# A minibinder interface on an isochorismatase-like protein

The starting design is a 78-residue minibinder with four strands and one helix, set against an isochorismatase-like domain-containing protein from Pseudomonas fluorescens.

Starting design: MLKEVDFILMPSSRKDENGEYPPTALRITPDKDKSDNDKYVYKVEAYGVPASDRERIKEIAKYLAKEFGVDDVKIKFV

Target: MHQALPIIDIQPSFTPPQWLIDGTRTLIGTLPSAATVERHDESKTPFQKQLGWHPAPDDDSLIQADRIFIKHGYAPSPQTIEFLQSLKVERVLVCGLQTDTCCLAAGFALFGRREQRQPYPHCAAH

Folding the sequences together gives this model.
């Protein structure tokens, strides 16, 4: 059985709890891994307009995964999805933030039949 | 073919009394409708979601499923 480890937005701007950082780091090297990093670009994803807050434009992953993909939106980039699909895995084990935004979007992007077309209207304010 | 997505390390979307986000988990598996069509239906098992947040999480999951071309989701809170 082939498995992969997508890692969603474990980065300083989102203030991840230490148990998430530490737990995710213990899994690095055990499975093929890809980490996403949200870097703010208001013209692509208007976090400031929608939430009154935004991540850093130069943020970085706290997790040294095999691949790092920058994104400007709630769902993983097409390049991230293409990489994960290229691994031909039967199961993914996901670590990341947040349940109600980027994580759920990532889960359905992996099973879904199309890219997300619109900004996510139900983002929690942070 | 992808059979399962497990969110194994994921904080809750809600703070507890200490200002922390305690761990939650999700499992997403396909559940094909056998009747007429090849429909994309998924089961979502959600662990550690407080009762007060369950309807919101259900609505978000259904919305996101539609955005990505998923026909339906069946959500169970554990």
């Amino acid at each position: 059985m082939h498995q992969a480890l997508p890692i969603i937005d474990i980065q300083p701007s989102f203030t991840p709890p230490q148990w998430l950082i530490d737990g995710t780091r213990t899994l690095i090297g055990t499975l093929p891994s890809a980490a996403t990093v949200e870097r703010h670009d208001e013209s692509k994803t208007p976090f400031q307009k929608q939430l009154g807050w935004h991540p850093a434009p130069d943020d970085d992953s706290l997790i040294q995964a095999d691949r790092i993909f920058i994104k400007h939106g709630y769902a993983p980039s097409p390049q991230t999805i293409e990489f994960l699909q290229s691994l031909k895995v039967e199961r993914v084990l996901v670590c990341g933030l947040q349940t109600d935004t980027c994580c759920l979007a990532a889960g359905f992007a992996l099973f879904g039949r199309r890219e997300q077309r619109q900004p996510y209207p139900h983002c929690a304010a942070h | 073919m992808l059979k399962e997505v497990d969110f194994i390390l994921m904080p809750s979307s809600r703070k507890d009394e200490n200002g922390e986000y305690p761990p939650t988990a999700l499992r997403i598996t396909p559940d094909k409708d056998k009747s007429d069509n090849d429909k994309y239906v998924y089961k979502v098992e959600a662990y550690g979601v407080p009762a007060s947040d369950r309807e919101r999480i259900k609505e978000i999951a259904k919305y996101l499923a539609k955005e990505f071309g998923v026909d339906d989701v069946k959500i169970k809170f554990v």

Every structure and binding outcome described here comes from computational prediction, not from measurement.

The binder's first strand and its flanking residues run alongside target residues E90 to G96, joined to them by backbone hydrogen bonds. Binder loops reach target W19, T99 and D100. The rest of the binder's sheet and its helix gather around the largely hydrophobic target helix that runs from C103 to F111.

Each design below adds one mutation to the template, the best design so far, and is compared with it. The starting design is the first template.

## The sheet face over the target helix

The predicted binding outcome for V73Y, with the template as the point of comparison, is a loss. Binder V73, on the fourth strand, rests against target F108, and the tyrosine does too. Elsewhere some contacts form, but binder L26 leaves target L104 and binder S13 loses part of its contact with target D100. The larger ring may fit only by shifting other parts of the interface.

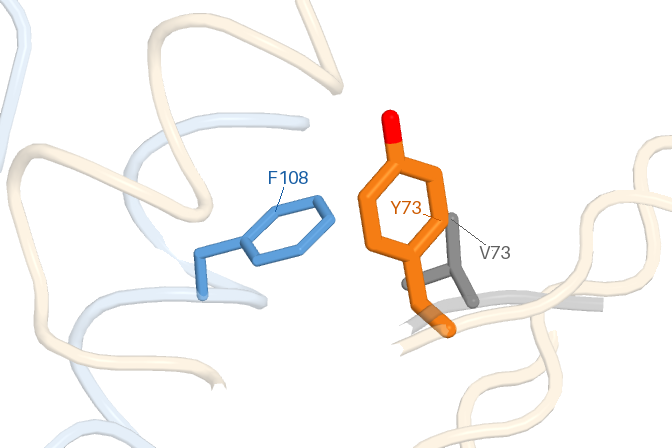
Binder mutation V73Y beside target F108, with the old side chain in gray, the new one in orange and the target in blue. Each close-up shows one of several predicted models, with close polar atoms joined by dashes; only those that persist from model to model count as bonds in the text.

L26Q appears, in the prediction, to impair binding to the target severely. Binder L26, on the second strand, lies against target L104, whereas glutamine only grazes L104 and T99. Binder F7 also loses target G107, and binder S13 loses its hydrogen bonds to target D100. A polar amide is probably a poor replacement in a contact between leucines.

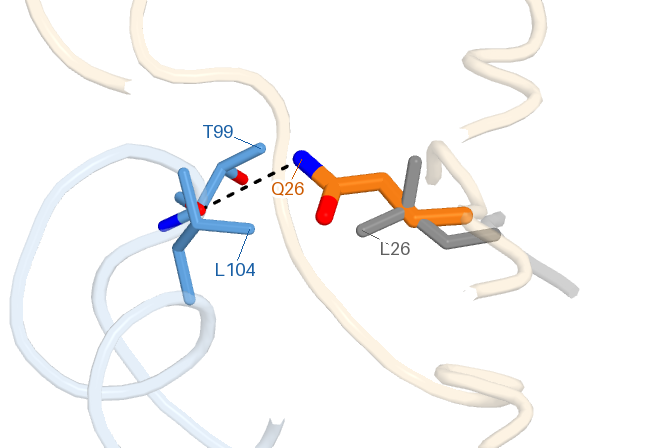
Binder mutation L26Q with target T99 and L104.

## Polar contacts and the binder helix

The model suggests that K3S leaves affinity for the target about where it was. Binder K3, just before the first strand, forms a salt bridge and a backbone hydrogen bond with target E90. Serine gives up the charge pair, keeps the backbone pairing and adds a hydrogen bond to the E90 main chain. The salt bridge seems replaceable, and the template keeps K3.

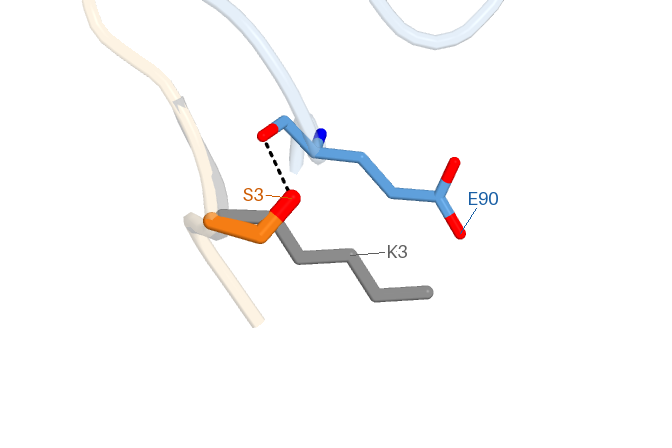
Binder mutation K3S with target E90.

Predicted engagement of the target by the S13P variant persists essentially unchanged. Binder S13, in a loop, hydrogen-bonds to both the side chain and the backbone of target D100. Proline has no hydrogen to donate and only brushes target Q98, T99 and D100. New hydrogen bonds from binder Y21 to target W19 and from binder T24 to target T99 may compensate. The mutation is not carried forward.

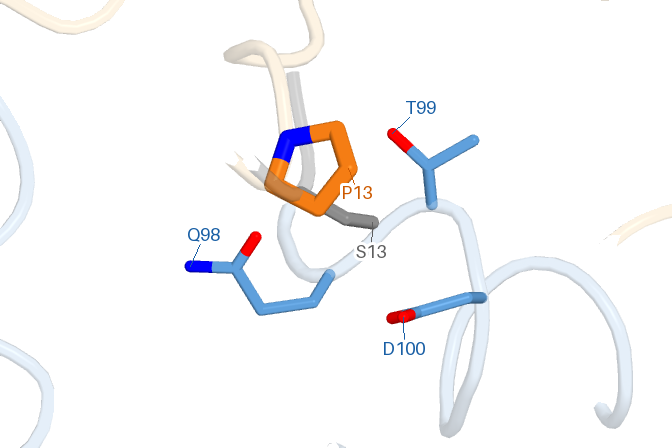
Binder mutation S13P with target Q98, T99 and D100.

In the F68Y variant, the binder's modelled hold on the target is about the same. F68, on the binder helix, sits among target A75, A105, F108, A109 and Q116, and tyrosine keeps all these neighbours. The backbone hydrogen bonds to target R113 and R114 disappear, which suggests that the seating of the ring matters more than they do. The template retains phenylalanine.

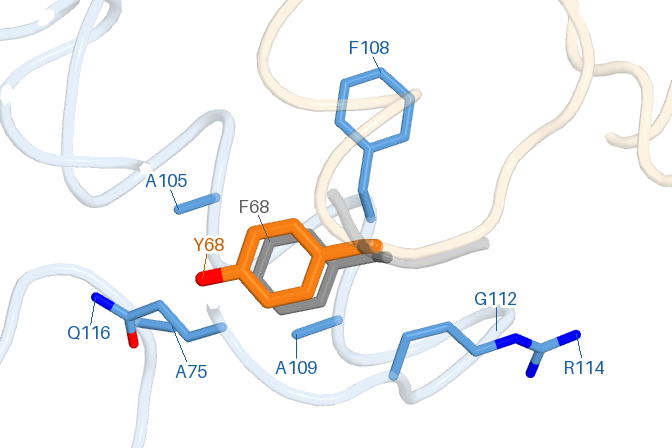
Binder mutation F68Y among target residues including A75, A105, F108, A109 and Q116.

Against the template, the computed binding outcome for Y63F is a wash. Binder Y63, also on the helix, leans on target Y120, while phenylalanine makes no lasting contact with the target. This contact seems to contribute little, and the template stays as it is.

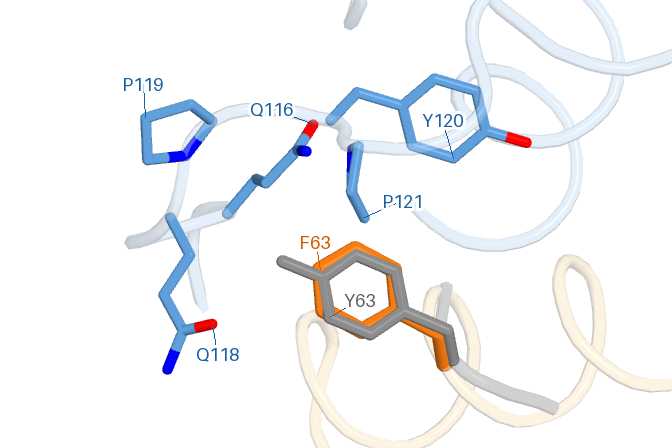
Binder mutation Y63F with target Q116, Q118, P119, Y120 and P121.

## The loops around target W19 and T99

P22Q appears to impair predicted binding to the target. At this binder loop position, proline and glutamine alike only skim target W19. The differences lie elsewhere: binder L9 parts from W19, and binder S13 loses its hydrogen bonds to target D100. Proline restricts the backbone, so it may help indirectly by holding the loop in shape.

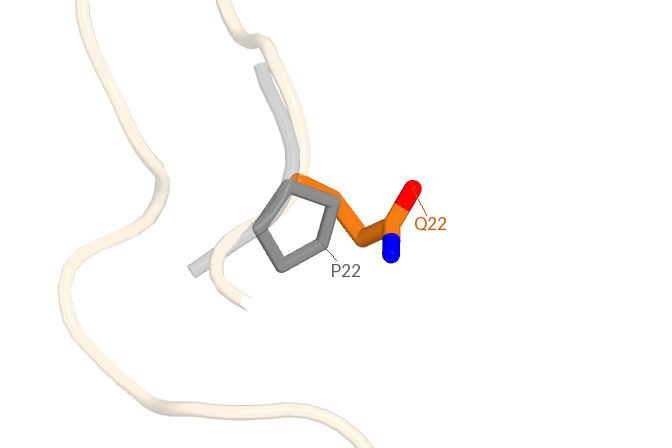
Binder mutation P22Q, with no target residue near enough to be drawn.

The model suggests that P23F leaves affinity for the target far lower than before. Binder P23 lies against target W19, as does the phenylalanine, and no other contact changes. The contacts do not explain the result, although a loss of loop rigidity or a poor fit of the larger ring is possible.

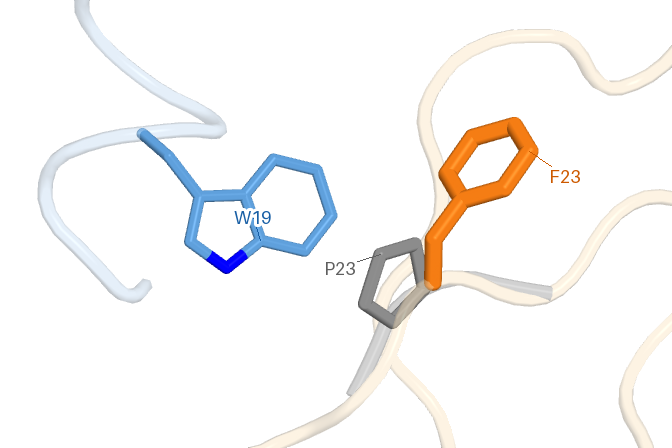
Binder mutation P23F with target W19.

Predicted engagement of the target by the L9A variant wanes sharply. Binder L9, just past the first strand, nestles against target W19, G23 and C95 while its backbone hydrogen-bonds to target G96. The alanine variant cannot be placed on the target with confidence, so its contacts are unknown. A methyl group is presumably too small to fill the space that leucine occupies.

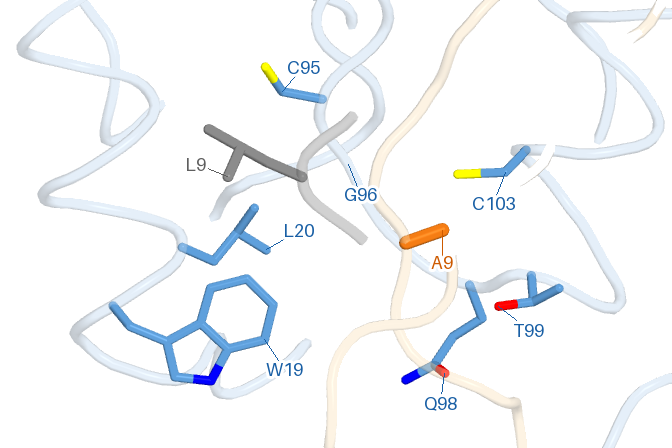
Binder mutation L9A, with the variant laid onto the template's pose, near target residues including W19, L20, C95 and G96.

In the T24V variant, the binder's hold on the target is predicted to be stronger. Binder T24, in the loop before the second strand, makes only glancing contact with target T99, whereas valine settles against it. The two side chains are similar in shape, with a methyl replacing the hydroxyl, so the gain plausibly comes from better nonpolar packing. It comes despite the loss of a hydrogen bond from binder Y42 to the backbone of target F111. The T24V design becomes the template.

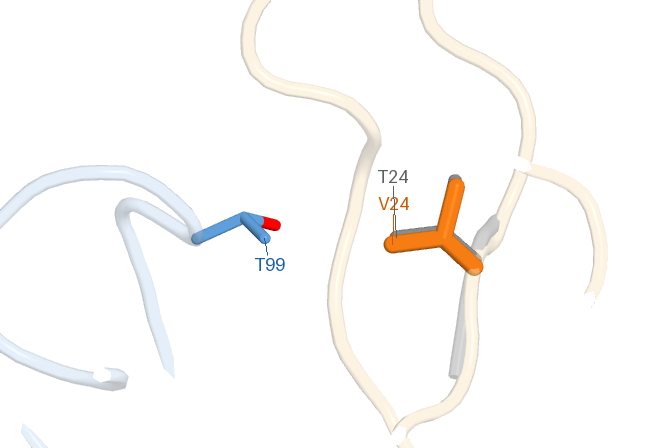
Binder mutation T24V with target T99.

## The third strand and the N-terminal segment

The predicted binding outcome for Y42L, compared with the new template, is a gain. Binder Y42, on the third strand, touches only target F111 in this template, while leucine reaches both F108 and F111. Binder P30 gains contact with F111, and binder Y40 and Y63 form hydrogen bonds to the backbone of target F111 and P119, respectively. Some packing is lost, including that of binder V44 with F108. A branched aliphatic side chain may fit the two target rings better than a tyrosine whose hydroxyl no longer bonds to the target. The template now carries T24V/Y42L.

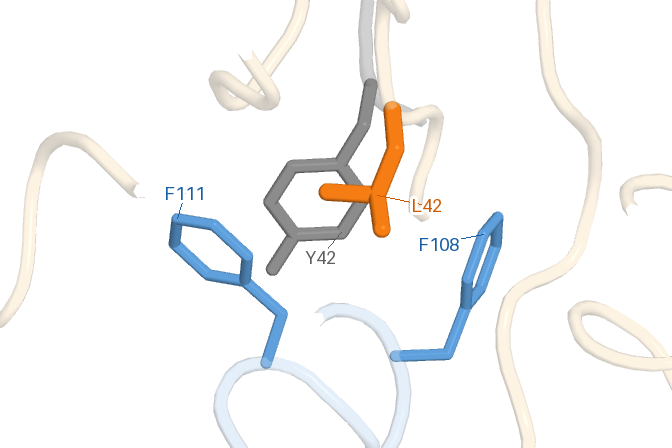
Binder mutation Y42L with target F108 and F111.

P11L appears, as modelled, to impair binding to the target greatly. Binder P11 is a loop residue tucked among target P17, W19, L20 and L97. Leucine keeps most of these neighbours and adds backbone hydrogen bonds to target G96 and T99, but it loses L20, and binder L9 comes away from W19. The extra bonds apparently cannot make up for the compact fit and rigidity of proline.

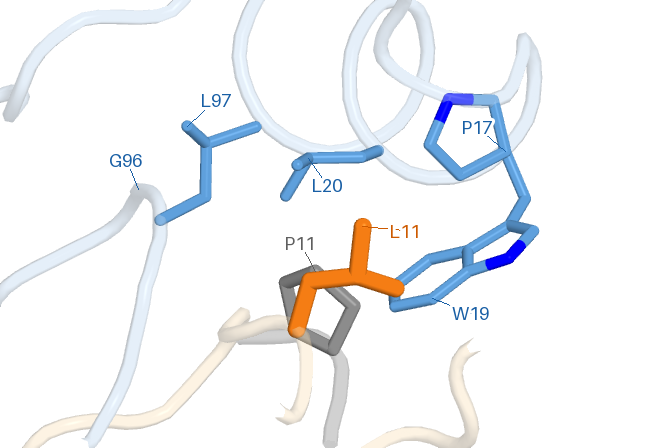
Binder mutation P11L with target P17, W19, L20, G96 and L97.

The model suggests that M1S leaves affinity for the target roughly where it was. At the binder's N-terminus, methionine and serine both lie at the fringe of target V89 and E90. Neither is much involved in the interface, which probably explains the tolerance. The template keeps methionine.

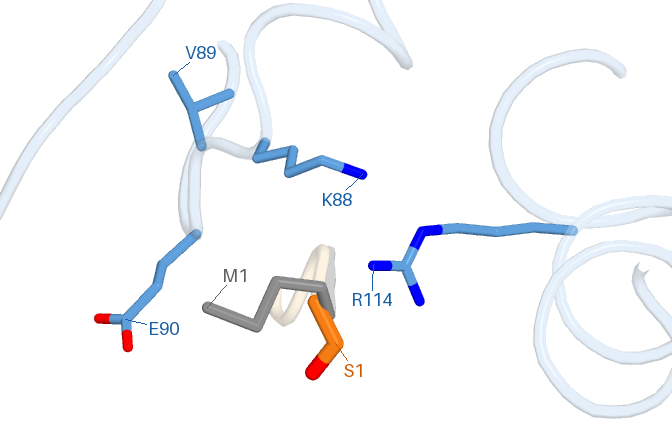
Binder mutation M1S with target K88, V89, E90 and R114.

Computed engagement of the target by the L9K variant falls steeply. Lysine preserves the contacts of binder L9 with target G23 and C95 and the backbone bond to target G96, but it loses target W19. Its long aliphatic stem can partly imitate leucine, yet the charged tip is probably costly in such nonpolar surroundings.

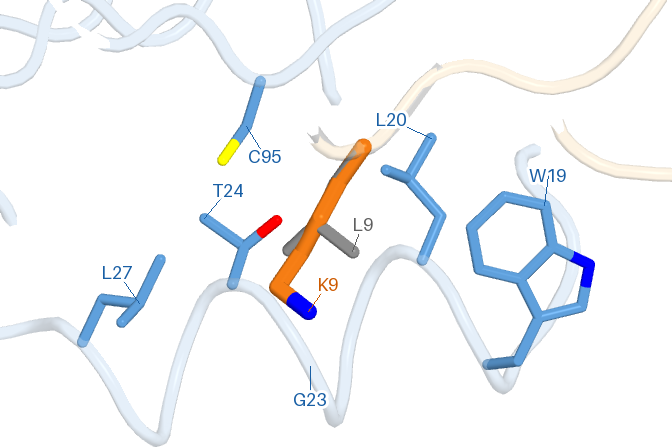
Binder mutation L9K with target W19, L20, G23, T24, L27 and C95.

In the L9E variant, the binder's predicted hold on the target is far weaker. Glutamate keeps no stable contact with the target, not even the backbone bond to target G96, and binder S13 loses part of its contact with target D100. Since alanine, lysine and glutamate all fare badly, the site seems to need both the bulk and the hydrophobicity of leucine.

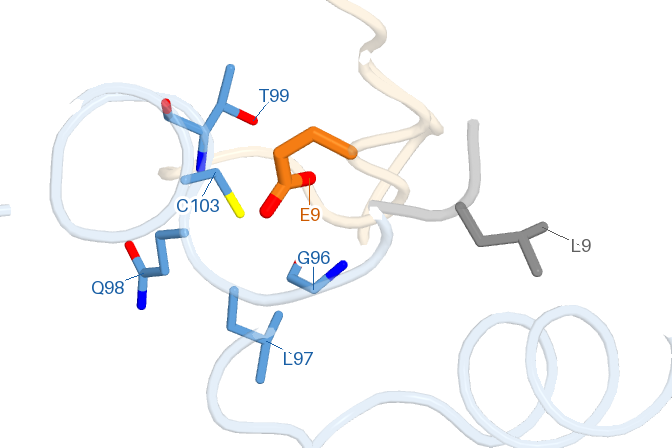
Binder mutation L9E, with the template binder laid onto the new pose, near target G96, L97, Q98, T99 and C103.

## The sheet beside target F108 and F111

Relative to the template, the predicted binding outcome for Y40L is a wash. Binder Y40, on the third strand, hydrogen-bonds to the backbone of target F111 and lies along target R113, while leucine scarcely reaches either. Those contacts may be peripheral, or a new one between binder Y63 and target C123 may offset their loss. The mutation is not kept.

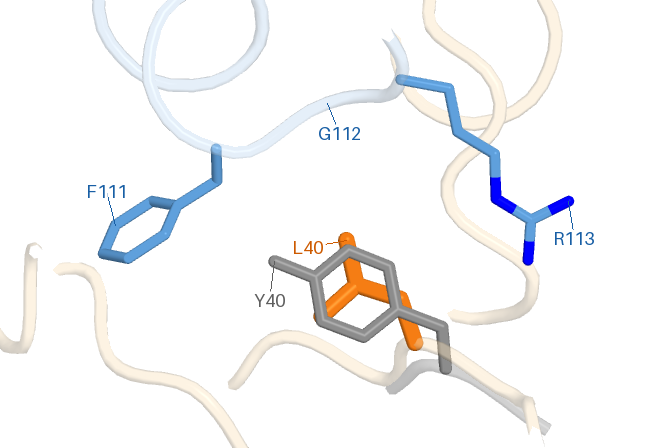
Binder mutation Y40L with target F111, G112 and R113.

V73Y, now made on the T24V/Y42L template, again appears to impair predicted binding. This time the tyrosine does not maintain valine's contact with target F108. Binder F7, Y40 and V44 gain packing against the target helix, but binder S13 and I57 lose contacts with target D100. On both templates the mutation disturbs contacts at D100, which suggests that extra bulk here alters how the binder sits.

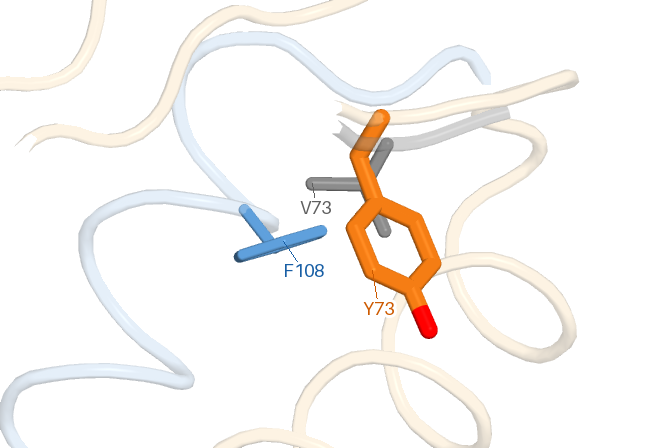
Binder mutation V73Y with target F108.

## The interface as a whole

The best design overall is T24V/Y42L. It is predicted to bind better than the starting design, and its interface is modelled with confidence.

Final design: MLKEVDFILMPSSRKDENGEYPPVALRITPDKDKSDNDKYVLKVEAYGVPASDRERIKEIAKYLAKEFGVDDVKIKFV

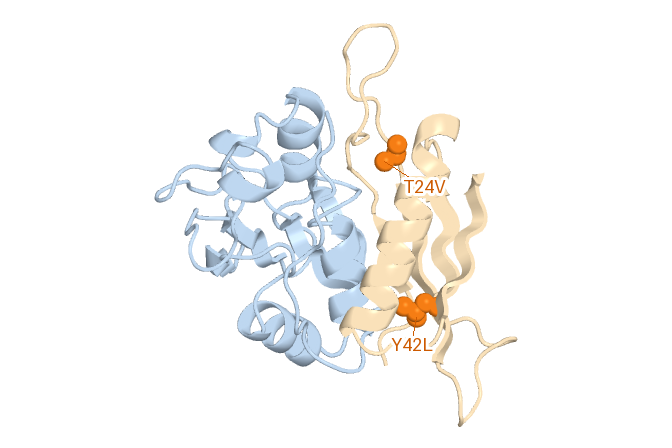
The whole final complex, with the target in pale blue, the binder in pale orange and the side chains changed by T24V/Y42L as orange spheres.

The predictions favor a binder that pairs its backbone with target E90 to G96 and covers the neighbouring hydrophobic surfaces with closely fitting side chains. Around target W19, they favor leucine at binder position 9 and prolines at 11, 22 and 23, with P22 probably acting through loop shape. Toward target T99 and the helix beyond it, they favor aliphatic binder residues: valine at 24 against T99, leucine at 26 against L104, leucine at 42 against F108 and F111, and a compact valine at 73 against F108. Binder position 68 accepts either phenylalanine or tyrosine.

Binder positions 1, 3, 13, 40 and 63 each tolerate the one substitution tried, without predicted benefit. The changes that the predictions disfavor are a small or charged side chain at 9, a polar one such as glutamine at 26, a bulky aromatic at 73, and replacement of the prolines at 11, 22 and 23 with larger residues.